The target was a DUF448 domain-containing protein from Nocardiaceae.

Target sequence: MAAVEWTQAQRESSASLRAARVKSRSEPMRTCIGCRERELTVELLRIVAQETVVVPDPRHRLPGRGAWLHPASSCLSQAVRRRAFGRALRVSGHLDISALEHYVENRHEHS

Starting antibody Fv, with heavy (HC) and light (LC) chains each numbered sequentially: VH: QVQLVQSGAEVKKPGASVKVSCKASGYTFLFYVLHWVRQAPGQGLEWIGYIIPVVDKIYYNQKFKNRVTMTRDTSTSTAYMELSRLRSEDTAVYYCARPGGSEEESSHALLIWGQGTTLTVSS VL: DIQMTQSPSSLSASVGDRVTITCKASQSVFKYINDRLNWYQQKPGKAPKLLIYAASNLESGVPSRFSGSGSGTDFTLTISPVQAEDFATYYCQQTRSLPYTFGAGTKLELK

In silico complex, binder last:
């Protein structure tokens, strides 16, 4: 499909809808460990186990195995109830989620 | 081994500011939430706020809004709490504290405490 | 804000006694999978020490004579049998909602 290059002004006038479609086709997809729905990675929060802590990694800068979560209280709640963090991050034992919970539930507070 | 070591006692006049430090050792400062709590002489405990060092996200108890500033220096594993426009009622011991234990229970319980920093605000 | 009411404000006990301290929250402290109610011991001139987290879980290294119970809004800390080293002030804390709040404390004095 190499037809039309600029109808770019037209594409940008519907950028929201086309962005969603383009992301669905070409962007990486991941499963939220809370709700188990597939989602574009730009819509998810990356989380990483560091020591005994589940650390929020919104800029994708931390090394190691990551997992993905909708940054919403409902998905956080489901992940907690299902004890999903240890399995998804391949860590045995207890994990401290306090930083993640604060980040998700208060992400619009002071920084 | 895991510890929080706070700066020394401060004596201040009303209207001044104070900046208390809290240096972490024995664990990776960047990844753990750090809380501040105070206790006036003969009184109970009062929660001030938290910082999440890795993402530099802060929450202040509204009681201290516009008077408290929390910061951190990740290169020195040190958190700071600054309280401005001091009043005599701000006379207290100030603690930093970190959660720990079995956090699968999501308790946010404060396991590791600094030794406390005594602030005296008097004319 | 969730108000935490402790009672009694003080009590006296002998070594060997069973002591119960109560903590009542103005609204439920349950969130996700547990009651977010913690108990601390504080001796004069010292920082608080965590005893019980999530209402009933004994922190590692805390003697088994300490126990926590209750749910929702009504909680108890039980010390049985009381030892000489247990005279101190005890605080409950809720961590369900920001701002986190503590009870006013219960001073346990040995007779």
């Amino acid at each position: 499909m190499a037809a039309v290059e600029w109808t770019q002004a037209q594409r940008e006038s519907s950028a929201s809808l086309r962005a969603a479609r383009v992301k669905s086709r070409s962007e990486p997809m991941r499963t939220c460990i809370g709700c188990r729905e597939r989602e574009l990675t730009v819509e998810l929060l990356r989380i990483v186990a560091q020591e005994t802590v589940v650390v929020p990694d919104p800029r994708h800068r931390l090394p190691g195995r990551g997992a993905w979560l909708h940054p919403a209280s409902s998905c956080l709640s489901q992940a907690v109830r299902r004890r999903a963090f240890g399995r998804a991050l391949r860590v045995s034992g207890h994990l401290d989620i306090s930083a993640l919970e604060h980040y998700v539930e208060n992400r619009h507070e002071h920084s | 081994q895991v510890q929080l070591v706070q700066s020394g006692a401060e004596v201040k006049k009303p209207g001044a500011s104070v900046k208390v430090s809290c240096k972490a050792s024995g664990y990776t400062f960047l990844f753990y939430v750090l809380h501040w709590v105070r206790q006036a002489p003969g009184q109970g405990l009062e929660w001030i706020g938290y910082i999440i060092p890795v993402v530099d996200k802060i929450y202040y108890n509204q009681k201290f809004k516009n008077r408290v500033t929390m910061t951190r220096d990740t290169s020195t594993s040190t958190a700071y709490m600054e309280l401005s426009r001091l009043r005599s009622e701000d006379t207290a011991v100030y603690y930093c504290a970190r959660p720990g234990g079995s956090e699968e229970e999501s308790s946010h319980a404060l396991l590791i405490w600094g030794q406390g920093t005594t602030l005296t605000v008097s004319s | 804000d969730i108000q935490m009411t402790q009672s009694p404000s003080s009590l006296s006990a002998s070594v060997g006694d069973r002591v119960t301290i109560t903590c009542k929250a103005s609204q439920s402290v349950f969130k996700y999978i547990n009651d977010r109610l913690n108990w601390y011991q504080q001796k004069p001139g010292k920082a608080p020490k965590l005893l019980i987290y999530a209402a009933s879980n004994l922190e590692s290294g805390v003697p088994s004579r300490f126990s926590g119970s209750g749910s929702g809004t009504d909680f108890t800390l039980t010390i049985s049998p009381v030892q000489a080293e247990d005279f101190a002030t005890y605080y409950c804390q809720q961590t369900r909602s920001l701002p986190y709040t503590f009870g006013a404390g219960t001073k346990l004095e040995l007779k």

Every structure and binding outcome described here was computed, not measured.

The first variant combined V to G at HC position 55 with S to N at HC position 102, and it ranked far worse than the starting design, which remained the baseline. HC V55 had rested against target P58 and Y103, whereas HC S102 had only grazed target H94. The variant could not be placed reliably, but stripping a side chain from that hydrophobic patch was the likelier cause.

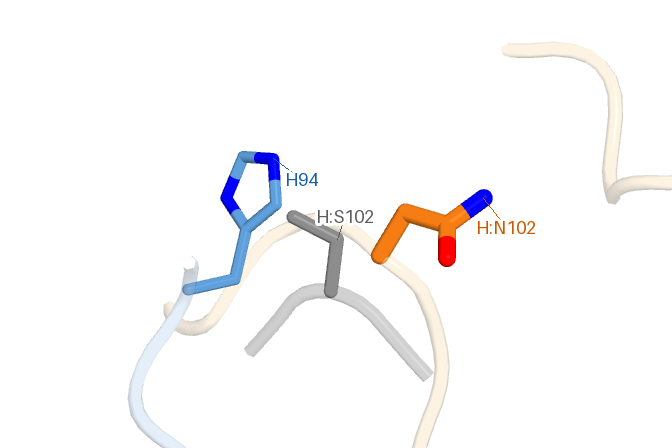
S to N at HC position 102 near target H94, with the old side chain gray, the new one orange and the target blue. Here and below, any dashes link polar atoms that lie close in one sampled model; the text goes by what most predictions agree on, which may be fewer bonds.

Changing I to T at HC position 58 and S to G at HC position 106 left predicted affinity about the same. HC T58 hydrogen-bonded to target N106 through backbone, while HC G106 skimmed target E101 as the serine had. Neither original side chain had made much contact, which may explain the tolerance. The edits were not kept.

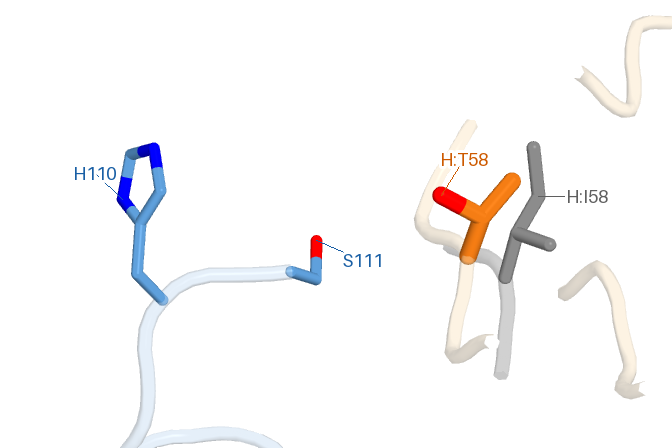
I to T at HC position 58, beside target H110 and S111.

A variant with I to Y at HC position 52 and K to Y at LC position 31 was strongly disfavored by the calculation. HC I52 had lain against target H102 and Y103, and LC K31 had formed a salt bridge with target E101. No dependable pose emerged, so crowding by the larger HC ring and loss of the LC charge both remained possible explanations.

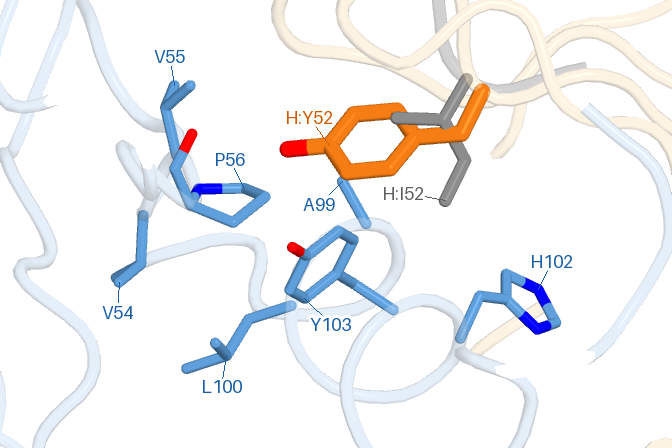
I to Y at HC position 52, overlaid on the earlier pose near target A99, H102 and Y103.

Pairing I to T at HC position 58 with H to G at HC position 108 gave a predicted loss. HC H108 had nestled against target S98, E101 and H102, hydrogen-bonding to E101 and H102. Neither new residue held a stable contact, and the antibody docked differently. Since the threonine had been tolerated earlier, suspicion fell on the glycine.

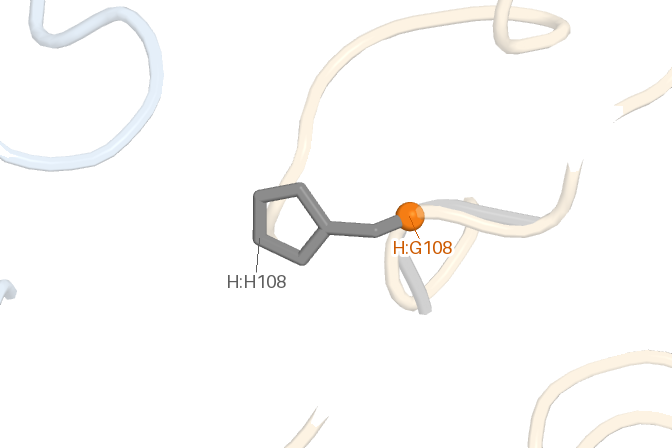
H to G at HC position 108, with the old binder overlaid on the new pose.

With P to R at HC position 99 and E to D at HC position 105, the ranking hardly moved and the baseline stayed. HC R99 kept the proline's contact with target S98 and added a salt bridge to target D96, while HC D105 lost a faint contact with target R83. A new charge pair need not help, because both partners must give up interactions with water.

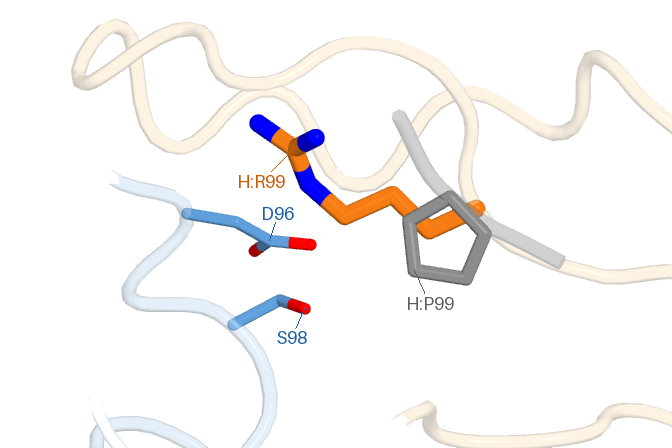
P to R at HC position 99, with target D96 and S98.

The calculation was similarly indifferent to Y to K at HC position 32 together with R to L at LC position 36. HC K32 exchanged the tyrosine's contact with target V53 for a salt bridge to target D96, while the LC edit removed a salt bridge to target E101. These effects may have cancelled, and neither edit was retained.

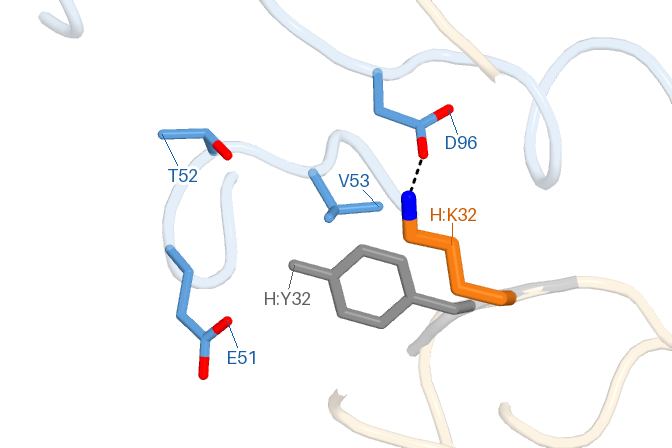
Y to K at HC position 32, near target V53 and D96.

The edits F to H at HC position 31 and I to Y at HC position 58 were expected to reduce affinity. HC F31 had covered target Q50 and V55, whereas the histidine met target Q50 and V53. HC Y58 found no lasting partner. A smaller, more polar ring at HC position 31 may have suited this valine-rich surface less well.

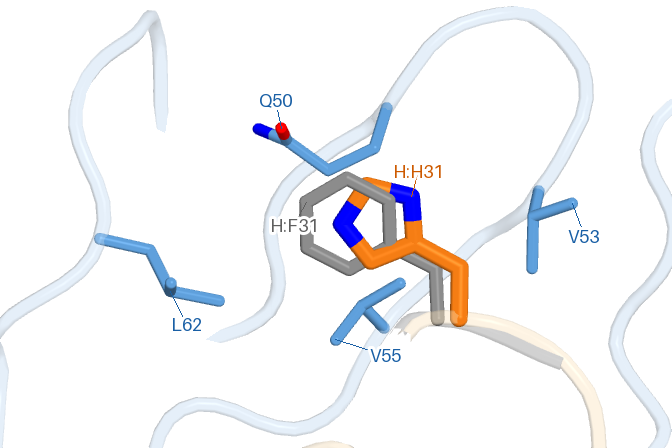
F to H at HC position 31, among target Q50, V53, V55 and L62.

A variant carrying H to G at HC position 108 and N to K at LC position 34 was predicted to bind much more weakly. The pose changed, and the histidine's hold on target S98, E101 and H102 gave way to a glancing contact with target E51. LC position 34 had no stable contact before or after, again suggesting that the glycine had removed an anchor.

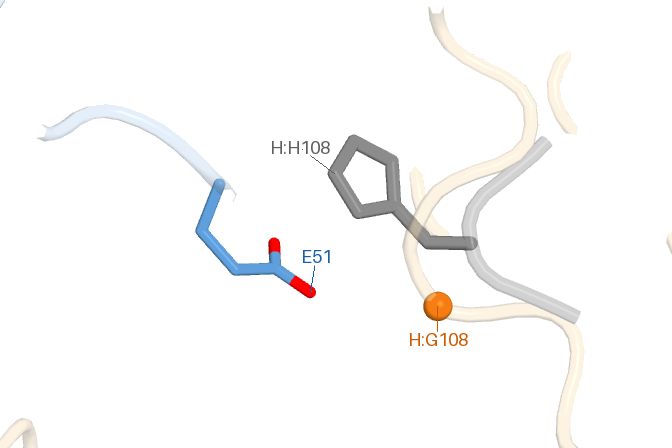
H to G at HC position 108 near target E51, with the old binder superimposed on the new pose.

Combining H to N at HC position 108 with L to N at LC position 98 produced a predicted gain, and this variant became the baseline. HC N108 still hydrogen-bonded to target E101 and leaned on target H102, so its compact amide preserved part of the histidine's role. LC L98 had brushed target N106, while its replacement had no steady partner. These contacts did not readily explain the gain, and neither edit could be credited alone.

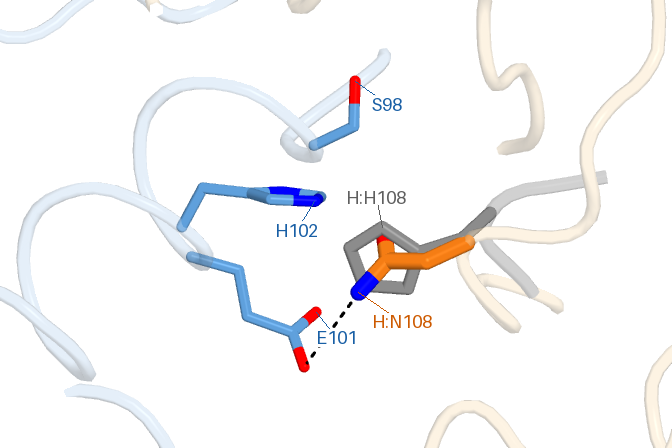
H to N at HC position 108, with target S98, E101 and H102.

Against this new baseline, I to V at HC position 58 with N to G at HC position 108 ranked far worse. The valine gave up only marginal contacts with target H110 and S111, but the glycine lost those with target E101 and H102. The pose shifted, and a hydrogen bond from HC S106 to target E101 also vanished. Glycine's flexibility may have compounded the missing side chain.

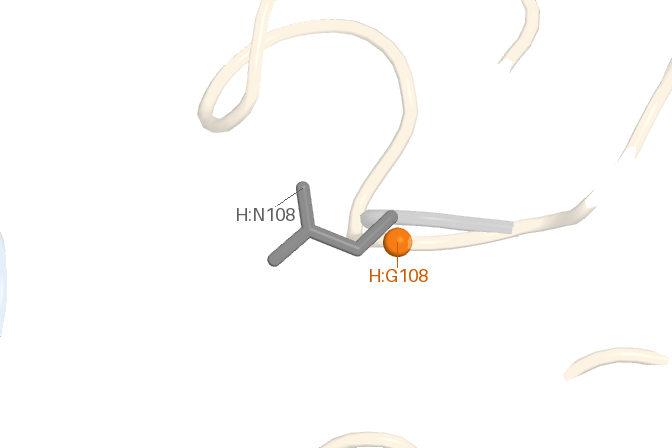
N to G at HC position 108, with the old binder placed onto the new pose.

The calculation disfavored F to M at HC position 31 combined with E to I at HC position 103. HC F31 had by now spanned target Q50, E51, V53 and V55, of which methionine reached only Q50 and V55. HC I103 traded target R83 for packing against L95 and I97, keeping its contact with F85 and its backbone bond to L95. Hydrogen bonds from HC T28 to target E51 and from HC S106 to target E101 disappeared, and these losses may have outweighed the new hydrophobic contacts.

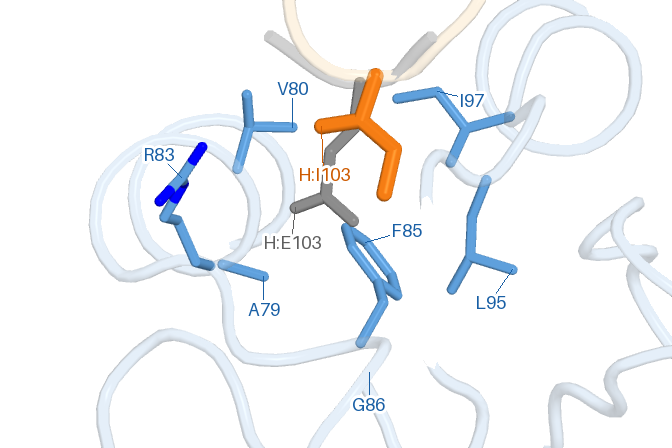
E to I at HC position 103, near target R83, F85, L95 and I97.

A variant with P to V at HC position 99 and S to R at HC position 102 was predicted to bind more tightly, and both edits joined the baseline. HC V99 settled against target H102, which the proline had scarcely reached. HC R102 lost the serine's contact with target H94 and made no stable replacement. Closer packing by the branched valine was therefore a plausible explanation, although the edits were not tested separately.

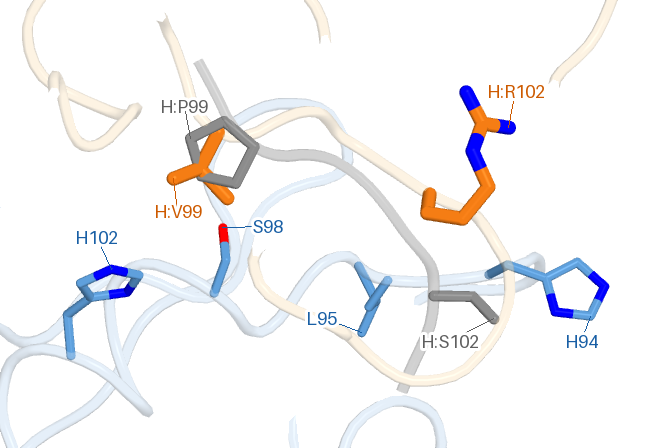
P to V at HC position 99 and S to R at HC position 102, with target H94, L95, S98 and H102.

Little predicted change followed K to L at HC position 57 and E to N at HC position 103, so neither was kept. HC L57 lay against target Y103 as the lysine had, suggesting that this contact needed no charge. HC N103 engaged target H94 more closely, while HC V99 moved from target H102 to S98.

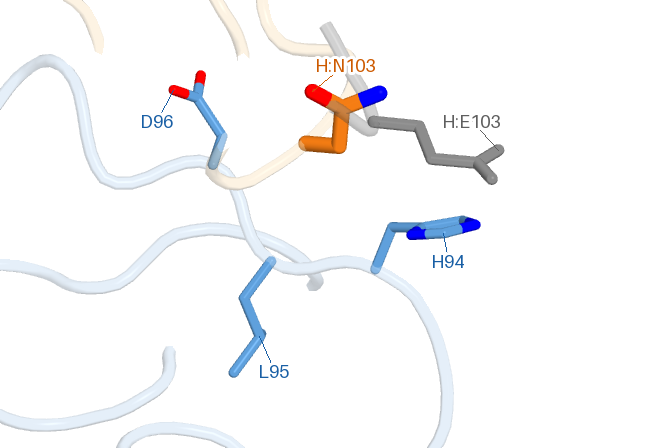
E to N at HC position 103, beside target H94, L95 and D96.

Introducing R to W at HC position 102 and N to S at HC position 108 was expected to reduce affinity. The tryptophan merely skirted target L95 and D96. The serine lost the hydrogen bond to target E101 and hardly reached target H102, against which HC V99 also stopped packing. Serine may have been too short for this site.

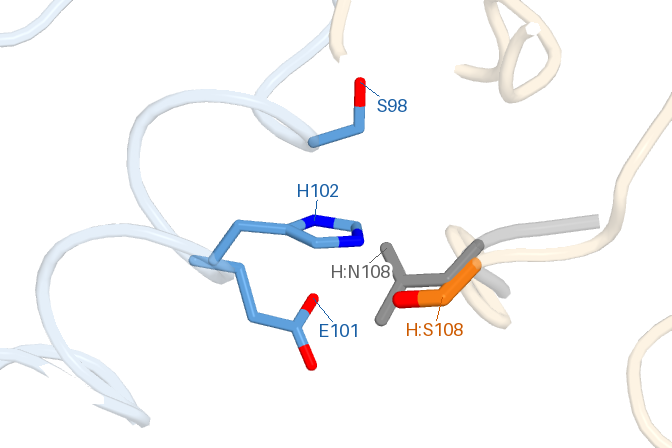
N to S at HC position 108, facing target S98, E101 and H102.

The pair E to Q at HC position 103 and N to L at HC position 108 ranked about level with the baseline and was not adopted. HC Q103 firmed up a faint contact with target H94. HC L108 fitted against target S98, E101 and H102 without the asparagine's hydrogen bond, suggesting that sufficient bulk could stand in for it.

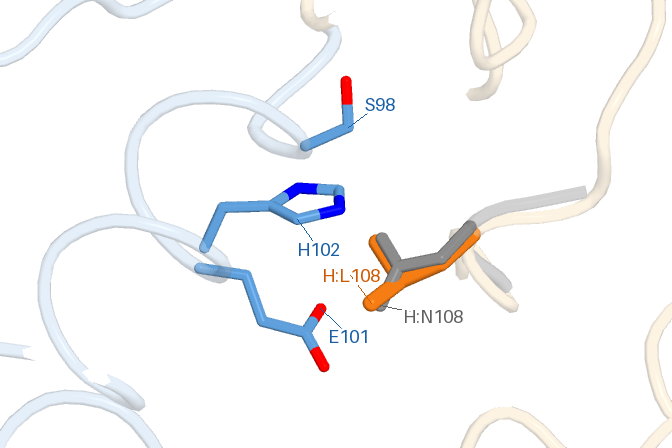
N to L at HC position 108, alongside target S98, E101 and H102.

Editing T to V at HC position 28 and Y to R at HC position 59 made no clear difference to predicted affinity, and the baseline stood. Lacking a hydroxyl, HC V28 lost the hydrogen bond to target E51. HC R59 gained a salt bridge to target E109 but gave up the tyrosine's contact with target H110, so gains and losses perhaps balanced.

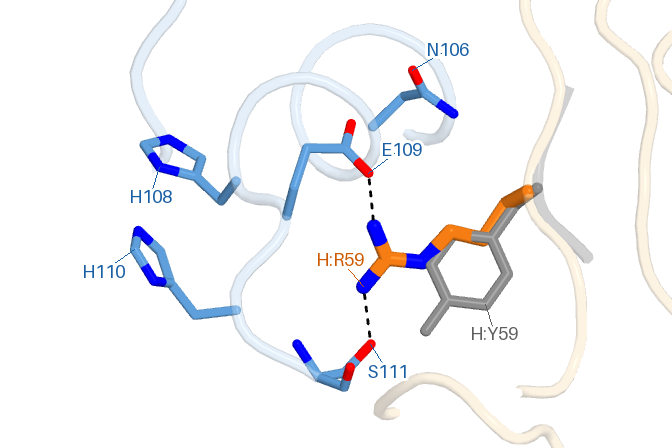
Y to R at HC position 59, near target N106, E109 and H110.

The best design ranked far better than the start. It carried P to V at HC position 99, S to R at HC position 102, H to N at HC position 108 and L to N at LC position 98. In its confidently predicted interface, LC N98 now hydrogen-bonded to target E109.

Final sequence: VH: QVQLVQSGAEVKKPGASVKVSCKASGYTFLFYVLHWVRQAPGQGLEWIGYIIPVVDKIYYNQKFKNRVTMTRDTSTSTAYMELSRLRSEDTAVYYCARVGGREEESSNALLIWGQGTTLTVSS VL: DIQMTQSPSSLSASVGDRVTITCKASQSVFKYINDRLNWYQQKPGKAPKLLIYAASNLESGVPSRFSGSGSGTDFTLTISPVQAEDFATYYCQQTRSNPYTFGAGTKLELK

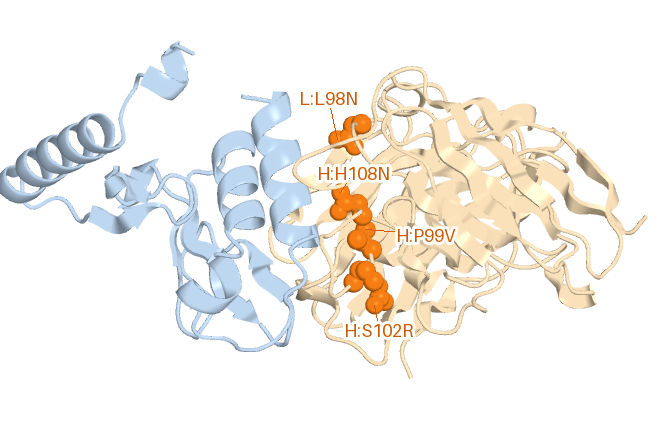
The final complex, with the target pale blue, the binder pale orange and side chains differing from the start as orange spheres.

Overall, the predictions favored a binder that enclosed the target helix around H102, using HC V33, H35, Y50, I52, V99 and N108. They preferred a side chain at HC position 108 long enough to reach target E101 and H102, such as asparagine, leucine or histidine, and a compact valine at HC position 99 accompanied a gain. The favored designs also kept an aromatic HC F31 on the target's strands, aliphatic HC I52 and V55 beside target Y103, and LC Y32 and I33 against the helix bearing target L76 and V80.

Because edits came in pairs, the cautions remained inferences. The predictions argued most consistently against glycine at HC position 108. They also disfavored variants with serine there, histidine or methionine at HC position 31, tyrosine at HC position 52 or glycine at HC position 55. Variants adding salt bridges to target D96 or E109 brought no clear predicted gain, leaving a close fit around target E101 and H102 as the better-supported priority.